Researcher: The binder covers a stretch of exposed strands and neighbouring loops on a VirK family protein from Acinetobacter pollinis.

The target sequence, possibly a single domain, is: MMKKTLGAFVLFTLSLSTYASDHLFTFQDIKTSLMKGDSVNLVVDLNQCTNTEDVTKHGTMIGGLKVNSFLIRPNNTISFSDTHFTVNAAQQPIMQFIRYTLNADNSVIFNMKTLELPSYNILGKEVSYKCTLNNGIKFLKIDH

The starting design, a 63-residue minibinder, is: SEESLEEFMKEMKKLMLEAMKKKKGEIFFGDGLLDIKLATTTPEEFEQKFKKFEDYFKKLQSQ

This is the structural model for those sequences.
């Protein structure tokens, strides 16, 4: 009886602590972890984010990034970027520049600019999506 | 922590397999660990690419 009751509280506490310790839930948790030099990774599912110009539209990318370099601005936002070389649906070589802006209200702006290769001309329009922490984008600390 | 990573990978794989059914969009992880065009990727190709992604995170966790 005593062990079952104590075990239930411990399991609940351990589950919350384990989940909270690896999963960074808030702007402040992410900021603190980045400032400590922790290995921080994100996972984004743009299907759960909304286009900033049309809230009825969603993106279709699922992806991730290890945050290597970041900038904390005086207005209490954190910016970091990703660049990848790939092909589009037409099999054209492209470069995608992605910028994440994490805001203190726990929102994240995903912005992508696409360049045609090898010319480096802008291909199409920039797209932006708004995600909410834990509802389209998650940040995780990966310990060794 | 190993349990947390395994659960994370399991959830990620489930999400990506659901996305494979849509045949629209892409799966990308930085540094080219994963670069999947959902319209053209076969289940076999997905499994091979996901294995490399999983191994990367397991290496980070273990040493």
């Amino acid at each position: 009886m005593m062990k079952k009751t104590l075990g239930a509280f411990v399991l609940f506490t351990l589950s919350l602590s384990t989940y909270a310790s690896d999963h960074l839930f808030t702007f402040q948790d992410i900021k603190t972890s980045l400032m400590k030099g922790d290995s921080v990774n994100l996972v984004v599912d743009l299907n759960q984010c909304t286009n900033t110009e049309d809230v009825t539209k969603h993106g279709t990318m699922i992806g991730g990034l290890k945050v290597n370099s970041f900038l904390i601005r005086p207005n209490n936002t954190i910016s970091f970027s990703d660049t990848h070389f790939t092909v589009n649906a037409a099999q054209q070589p492209i470069m995608q520049f992605i910028r994440y802006t994490l805001n203190a209200d726990n929102s994240v702006i995903f912005n992508m600019k696409t360049l045609e290769l090898p010319s480096y001309n802008i291909l199409g329009k920039e797209v932006s999506y708004k995600c909410t922490l834990n509802n389209g984008i998650k940040f995780l600390k990966i310990d060794h | 922590s190993e349990e947390s990573l395994e659960e994370f990978m399991k959830e990620m794989k489930k999400l990506m397999l659901e996305a494979m059914k849509k045949k629209k969009g892409e799966i990308f992880f930085g540094d080219g660990l994963l670069d999947i065009k959902l319209a053209t990727t076969t289940p076999e190709e997905f499994e091979q690419k996901f294995k490399k992604f999983e191994d990367y995170f397991k290496k980070l966790q273990s040493q």

How do they meet?

Modeller: The binder's first helix lays F8, M12 and L15 over target V43, L140, D45 and I62. Its first strand pairs, backbone to backbone, with target I62 and G64, while its second hydrogen-bonds to target T86. All structures and outcomes here come from prediction rather than measurement, so real binding may differ.

Researcher: With that design as the baseline, what do M12F and I27T do?

Modeller: They are predicted to be harmful. In the baseline, binder M12 rests on target V43 and binder I27 grazes target I62, but the variant has no reliable placement. A rigid ring may fit less well than flexible methionine, or threonine may be too polar; the two effects cannot be separated.

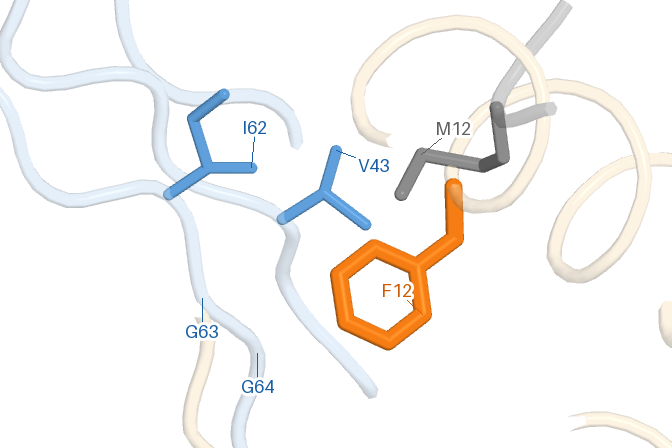
M12F near target V43, I62, G63 and G64, with the old side chain gray, the new one orange and target residues blue. Dashes in these pictures mark polar contacts in a single prediction; some don't hold up in repeat predictions, and the text doesn't count them.

Researcher: What about I27V with F28L?

Modeller: This pair is also predicted to be harmful. Binder F28 lies against target H84 while its backbone pairs with I62 and G64. With both side chains shortened, the binding position becomes uncertain, perhaps because the strand needs their bulk to stay seated.

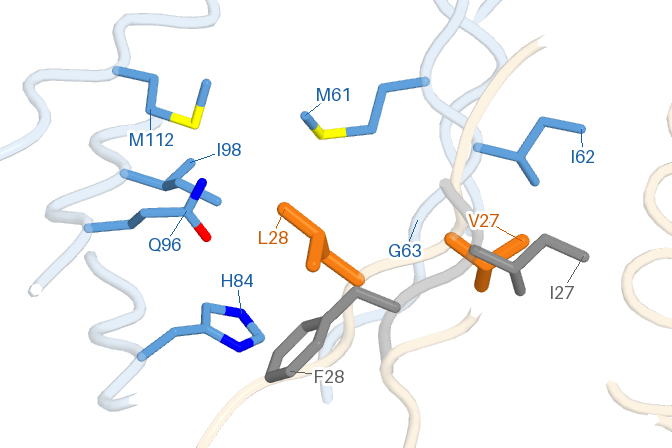
F28L and I27V beside target M61, I62, H84 and I98.

Researcher: And L15M together with F57G?

Modeller: The prediction is harmful, with no dependable pose. Binder L15 sits against target D45 and I62, and F57, on the second helix, against target I142. Methionine stays hydrophobic, whereas glycine removes a whole ring and tends to loosen helices, though either edit could be responsible.

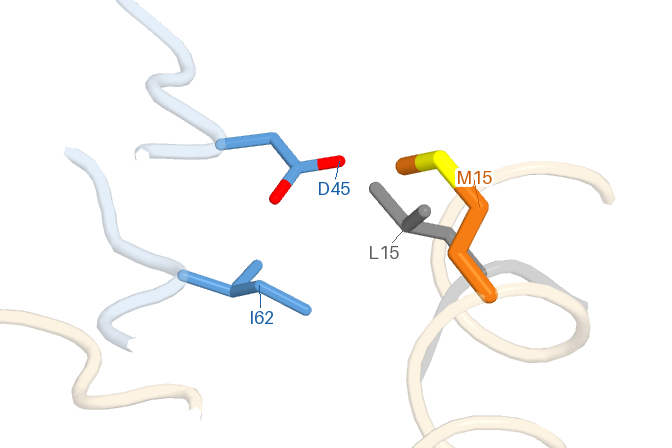
L15M by target D45 and I62, with the variant overlaid on the baseline pose.

Researcher: How does S1H with F28S fare?

Modeller: It is expected to be harmful, and the complex is poorly defined. Binder S1 only brushes target D22 and D143, so the likelier cost is that a small polar serine cannot cover target H84 as F28 does. That remains an inference.

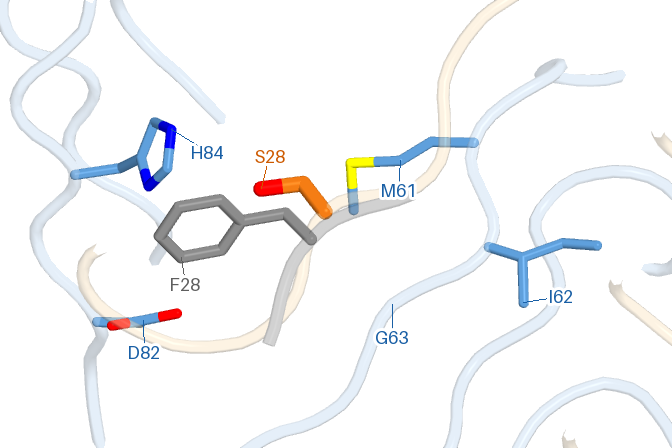
F28S near target M61, I62, D82 and H84.

Researcher: What happens with G25S alone?

Modeller: It is predicted to be harmful. Binder G25, in the loop before the first strand, hardly touches target T60, so contacts do little to explain why the pose becomes unreliable. The loop may need backbone angles that come easily only to glycine.

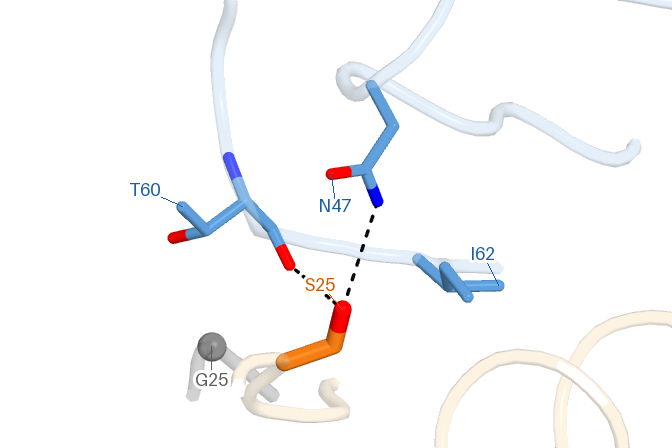
G25S near target N47, T60 and I62.

Researcher: What of E26A and F29R?

Modeller: Together they are predicted to be harmful, leaving the docking unresolved. Binder E26 leans on target M61 and pairs with the I62 backbone, while F29 covers target G64 and L65. Alanine offers less surface, and arginine brings charge to an uncharged patch; either might unsettle the strand.

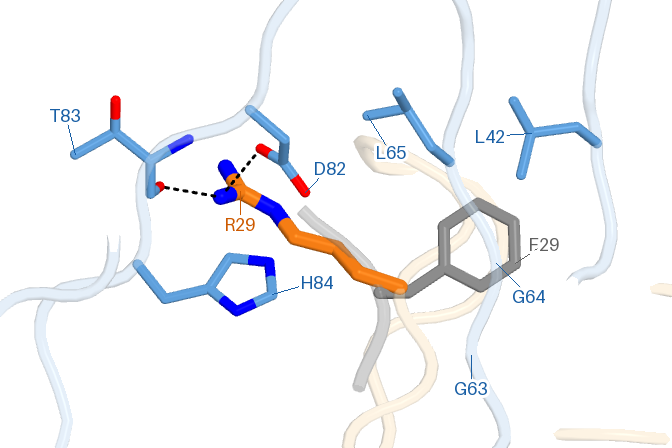
F29R near target G64, L65, D82 and H84.

Researcher: Suppose the edits are L17E and F29N.

Modeller: That variant is predicted to be helpful, and it becomes the baseline. Binder position 17 makes no lasting target contact either way, and N29 merely skims target G64, D82 and H84, giving up the phenylalanine's packing.

Elsewhere, binder F8 gains target G64 and M12 gains G63. Binder S4 moves its hydrogen bond from target D22 to the D143 backbone, and F57 leaves target I142. The helix may be settling more closely, but neither edit can be credited alone.

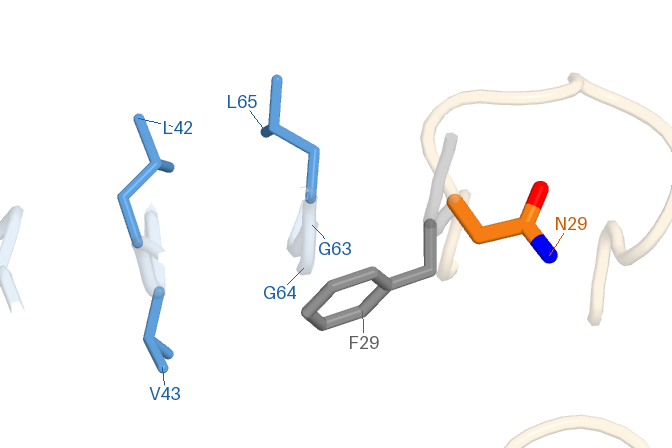
F29N near target V43, G63, G64 and L65.

Researcher: On this new baseline, what does F8Y do?

Modeller: It is predicted to be very harmful. Binder F8 nestles among target N41, V43, G64 and L140, and with tyrosine no trustworthy pose emerges. The added hydroxyl needs room and a hydrogen-bond partner, which this arrangement may not provide.

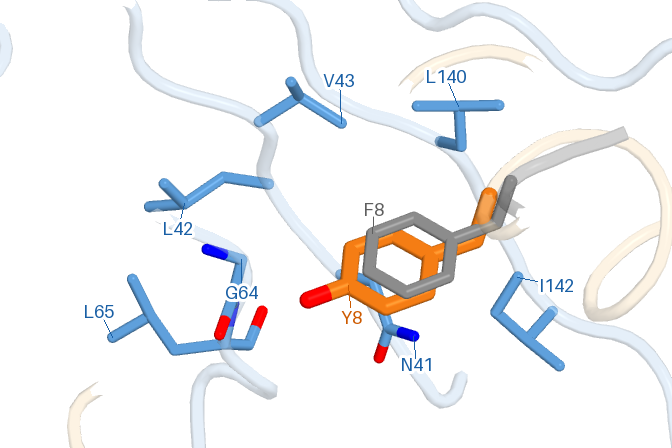
F8Y among target N41, V43, G64 and L140, overlaid on the baseline pose.

Researcher: And F8Y combined with K23G?

Modeller: The expected effect is harmful, though less severe. Binder K23 is a loop residue with no persistent target contact. The placement is again uncertain, so the glycine does not appear to restore the fit around position 8.

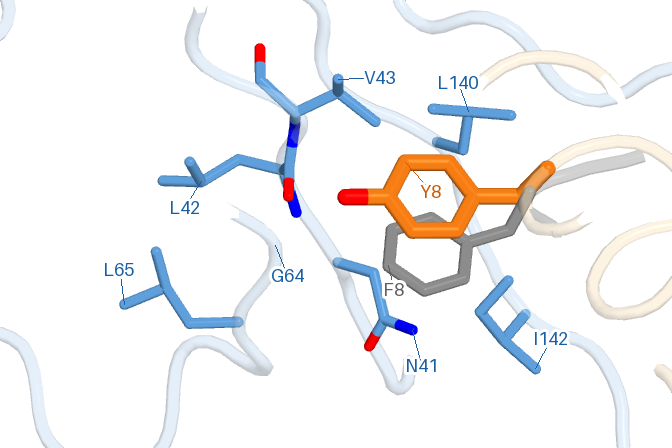
F8Y near target N41, L42, V43 and L65, with this variant superposed on the baseline pose.

Researcher: What about F57G by itself?

Modeller: It is predicted to be strongly harmful. In this baseline, binder F57 lies on target G64 and L65, and without it the binder has no settled position. Glycine probably costs both that packing and some stability in the second helix.

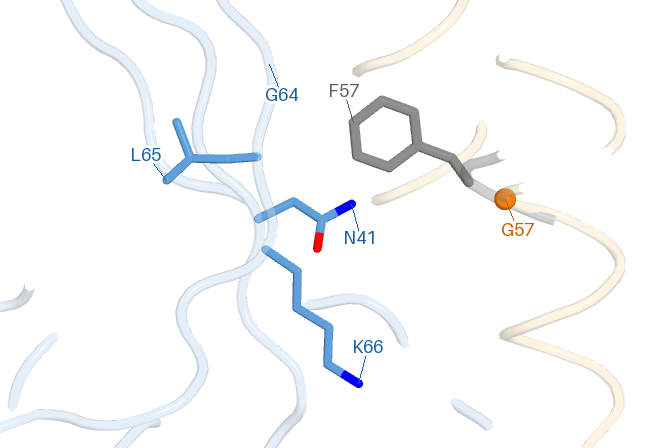
F57G near target G64, L65 and K66, laid onto the baseline pose.

Researcher: What does F8Y do alongside N29H?

Modeller: This pair is predicted to be very helpful, and both edits enter the baseline. Binder Y8 packs against target N41, L42, V43 and I142 and hydrogen-bonds to the backbone of L42 and L65. Binder H29 covers target G64 and L65, which F57 vacates. Binder K22 also gains a hydrogen bond to target N47, and K37 gains contact with V87, while binder Q61 leaves target I142.

Tyrosine does badly with N29, so its value seems to depend on context. Histidine may seat the strand so that the hydroxyl finds its partners, although no variant isolates N29H.

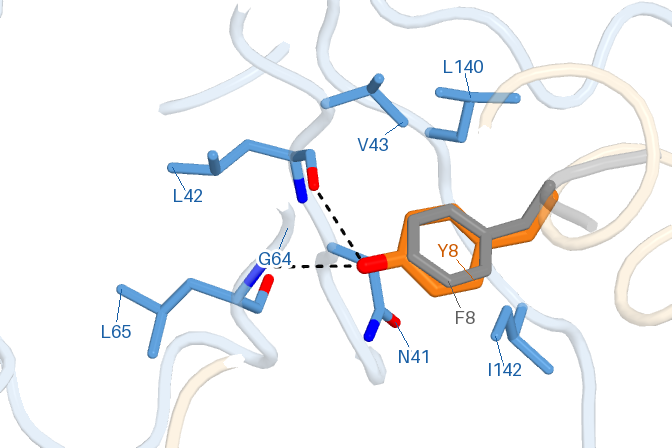
F8Y beside target N41, L42, V43, L65 and I142.

Researcher: How about A19L with E26N?

Modeller: The prediction is very harmful, with no convincing pose. Binder A19 sits against target I62, where leucine may be too bulky. Binder E26 rests on target M61 and here hydrogen-bonds to Q96, which the shorter asparagine may not reach. Either could account for the loss.

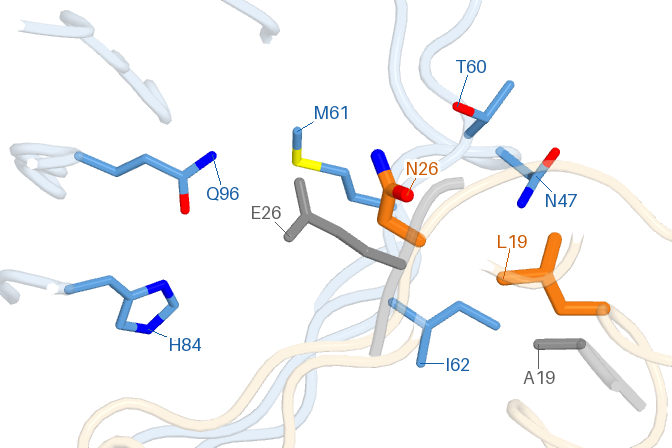
E26N and A19L near target M61, I62 and Q96.

Researcher: And K23G on its own?

Modeller: It is predicted to be helpful and is carried forward. Neither lysine nor glycine holds a contact with the target, so the effect is presumably indirect, perhaps an easier turn between helix and strand. Binder E7 gains a hydrogen bond to target H23, and E11 gains packing on V43. Against that, binder Y8 loses its packing on target L42, and E18 comes near the like-charged target D45.

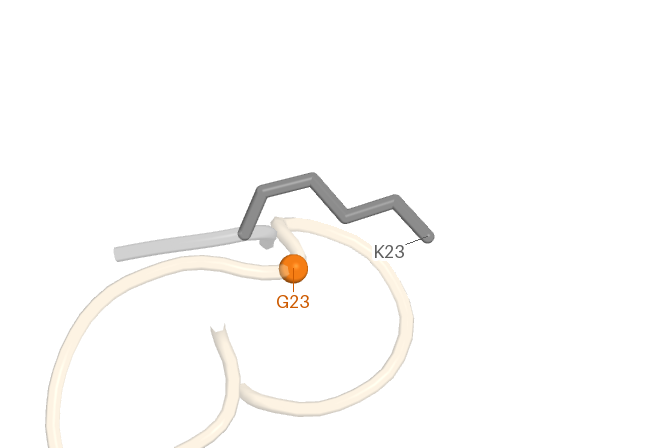
K23G, with no target residue close enough to be drawn.

Researcher: What follows from S4K and G30N?

Modeller: They are predicted to be very harmful. Binder K4 still touches target D22, but loses serine's hydrogen bond to the D143 backbone and puts a positive charge near target K141. Binder N30 keeps the backbone bond to target G64, adds hydrogen bonds to K66 and D82, and packs on L65 and D82.

Meanwhile binder Y8 loses its bonds to the target's L42 and L65 backbone and its contact with I142. The new contacts seem a poor trade for that anchor, whichever edit displaces it.

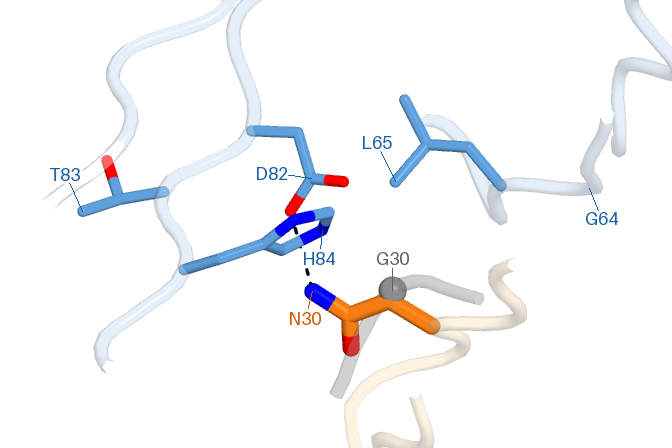
G30N near target G64, L65, D82 and H84.

Researcher: What about Y8I?

Modeller: A strongly harmful effect is predicted, and the pose is no longer dependable. Isoleucine is hydrophobic, but it has neither the ring that spans target N41, V43 and I142 nor the hydroxyl to reach the L42 and L65 backbone. It probably leaves the site underfilled.

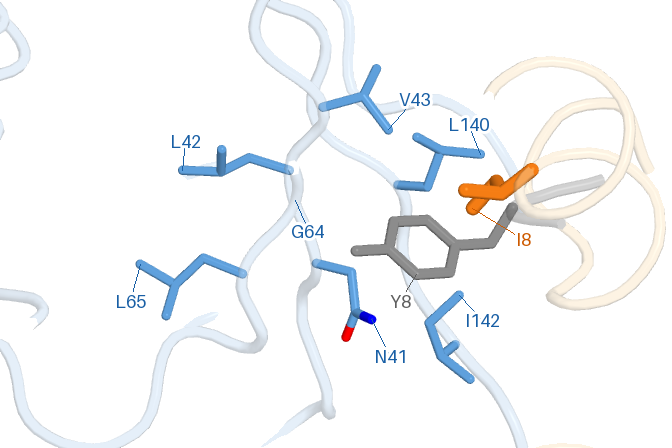
Y8I among target N41, L42, V43, L65 and I142, overlaid on the baseline pose.

Researcher: And K22R with G25K?

Modeller: That variant is expected to be very harmful. Binder R22 forms a salt bridge with target D45 in place of lysine's hydrogen bond to N47, while K25, like the glycine, only grazes target T60. Binder L15 loses target D45, I27 loses I62, and K14 approaches the like-charged target K138.

Gains for binder Y8 on target L42 and D31 with D82 do not appear to compensate. Given G25S, losing the glycine is a plausible cause, but arginine may contribute.

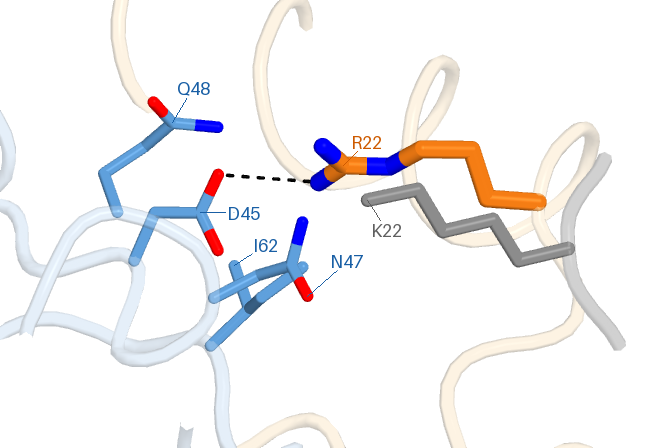
K22R near target D45, N47, Q48 and I62.

Researcher: What do Y8F and H29F do?

Modeller: They are predicted to be harmful. Binder F8 still packs on target N41, V43 and I142 and adds L140, but cannot make tyrosine's hydrogen bonds. Binder F29 covers target G64 and L65 much as histidine does. Binder F57 regains target I142, while E7 loses its bond to H23 and M12 its contact with G64. The missing hydroxyl is a likely cost, though the edits are not separated.

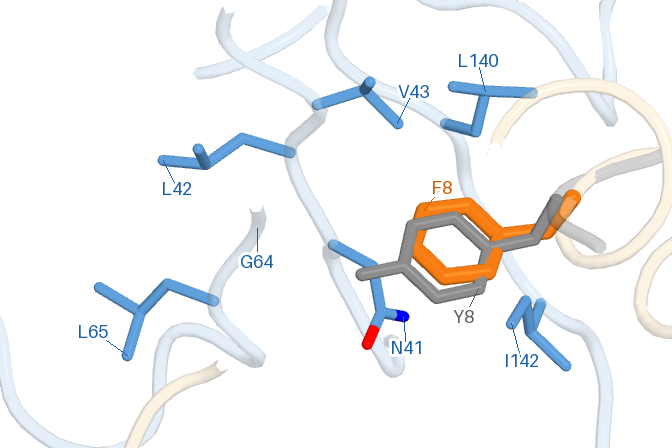
Y8F beside target N41, V43, L140 and I142.

Researcher: Which design comes out best overall?

Modeller: The one carrying F8Y, L17E, K23G and F29H. It is predicted to be a large improvement on the start, with a confidently modelled interface.

Its sequence is: SEESLEEYMKEMKKLMEEAMKKGKGEIFHGDGLLDIKLATTTPEEFEQKFKKFEDYFKKLQSQ

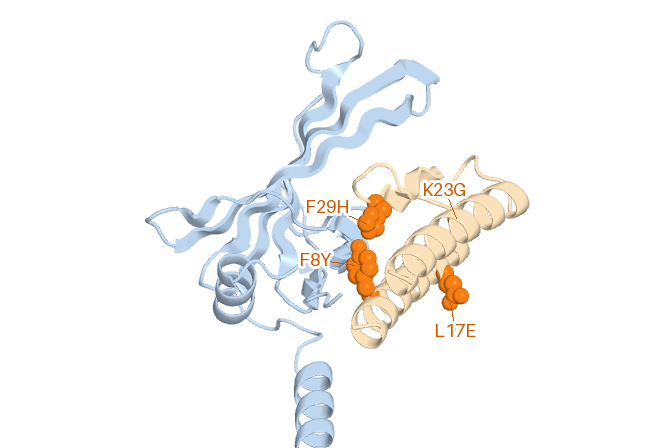
The final complex, with the target pale blue, the binder pale orange and side chains that differ from the start as orange spheres.

Researcher: So what does this target want from a binder?

Modeller: The predictions favor a strand paired with the backbone of target I62 and G64, and a helix covering V43. On the helix, they favor tyrosine at binder position 8, bonded to the target's L42 and L65 backbone, provided it is accompanied by histidine rather than asparagine at 29. Binder M12 and L15 supply hydrophobic packing, and a small polar S4 reaches the target's D143 backbone.

On the strand, the best design keeps E26 against target M61 and an aromatic F28 against H84, with glycines at binder positions 23, 25 and 30 around it. At the edges, binder E7, E11 and K22 meet target H23, K138 and N47, while D35 and K37 bond to T86.

The predictions argue against isoleucine at binder position 8, serine at 25 and glycine at 57. Less certainly, since those edits come in pairs, they discourage shrinking F28, enlarging A19 and placing positive charge near target K138 or K141. An added salt bridge or hydrogen bond appears to be worth little if it disturbs the tyrosine or the packing along the strand.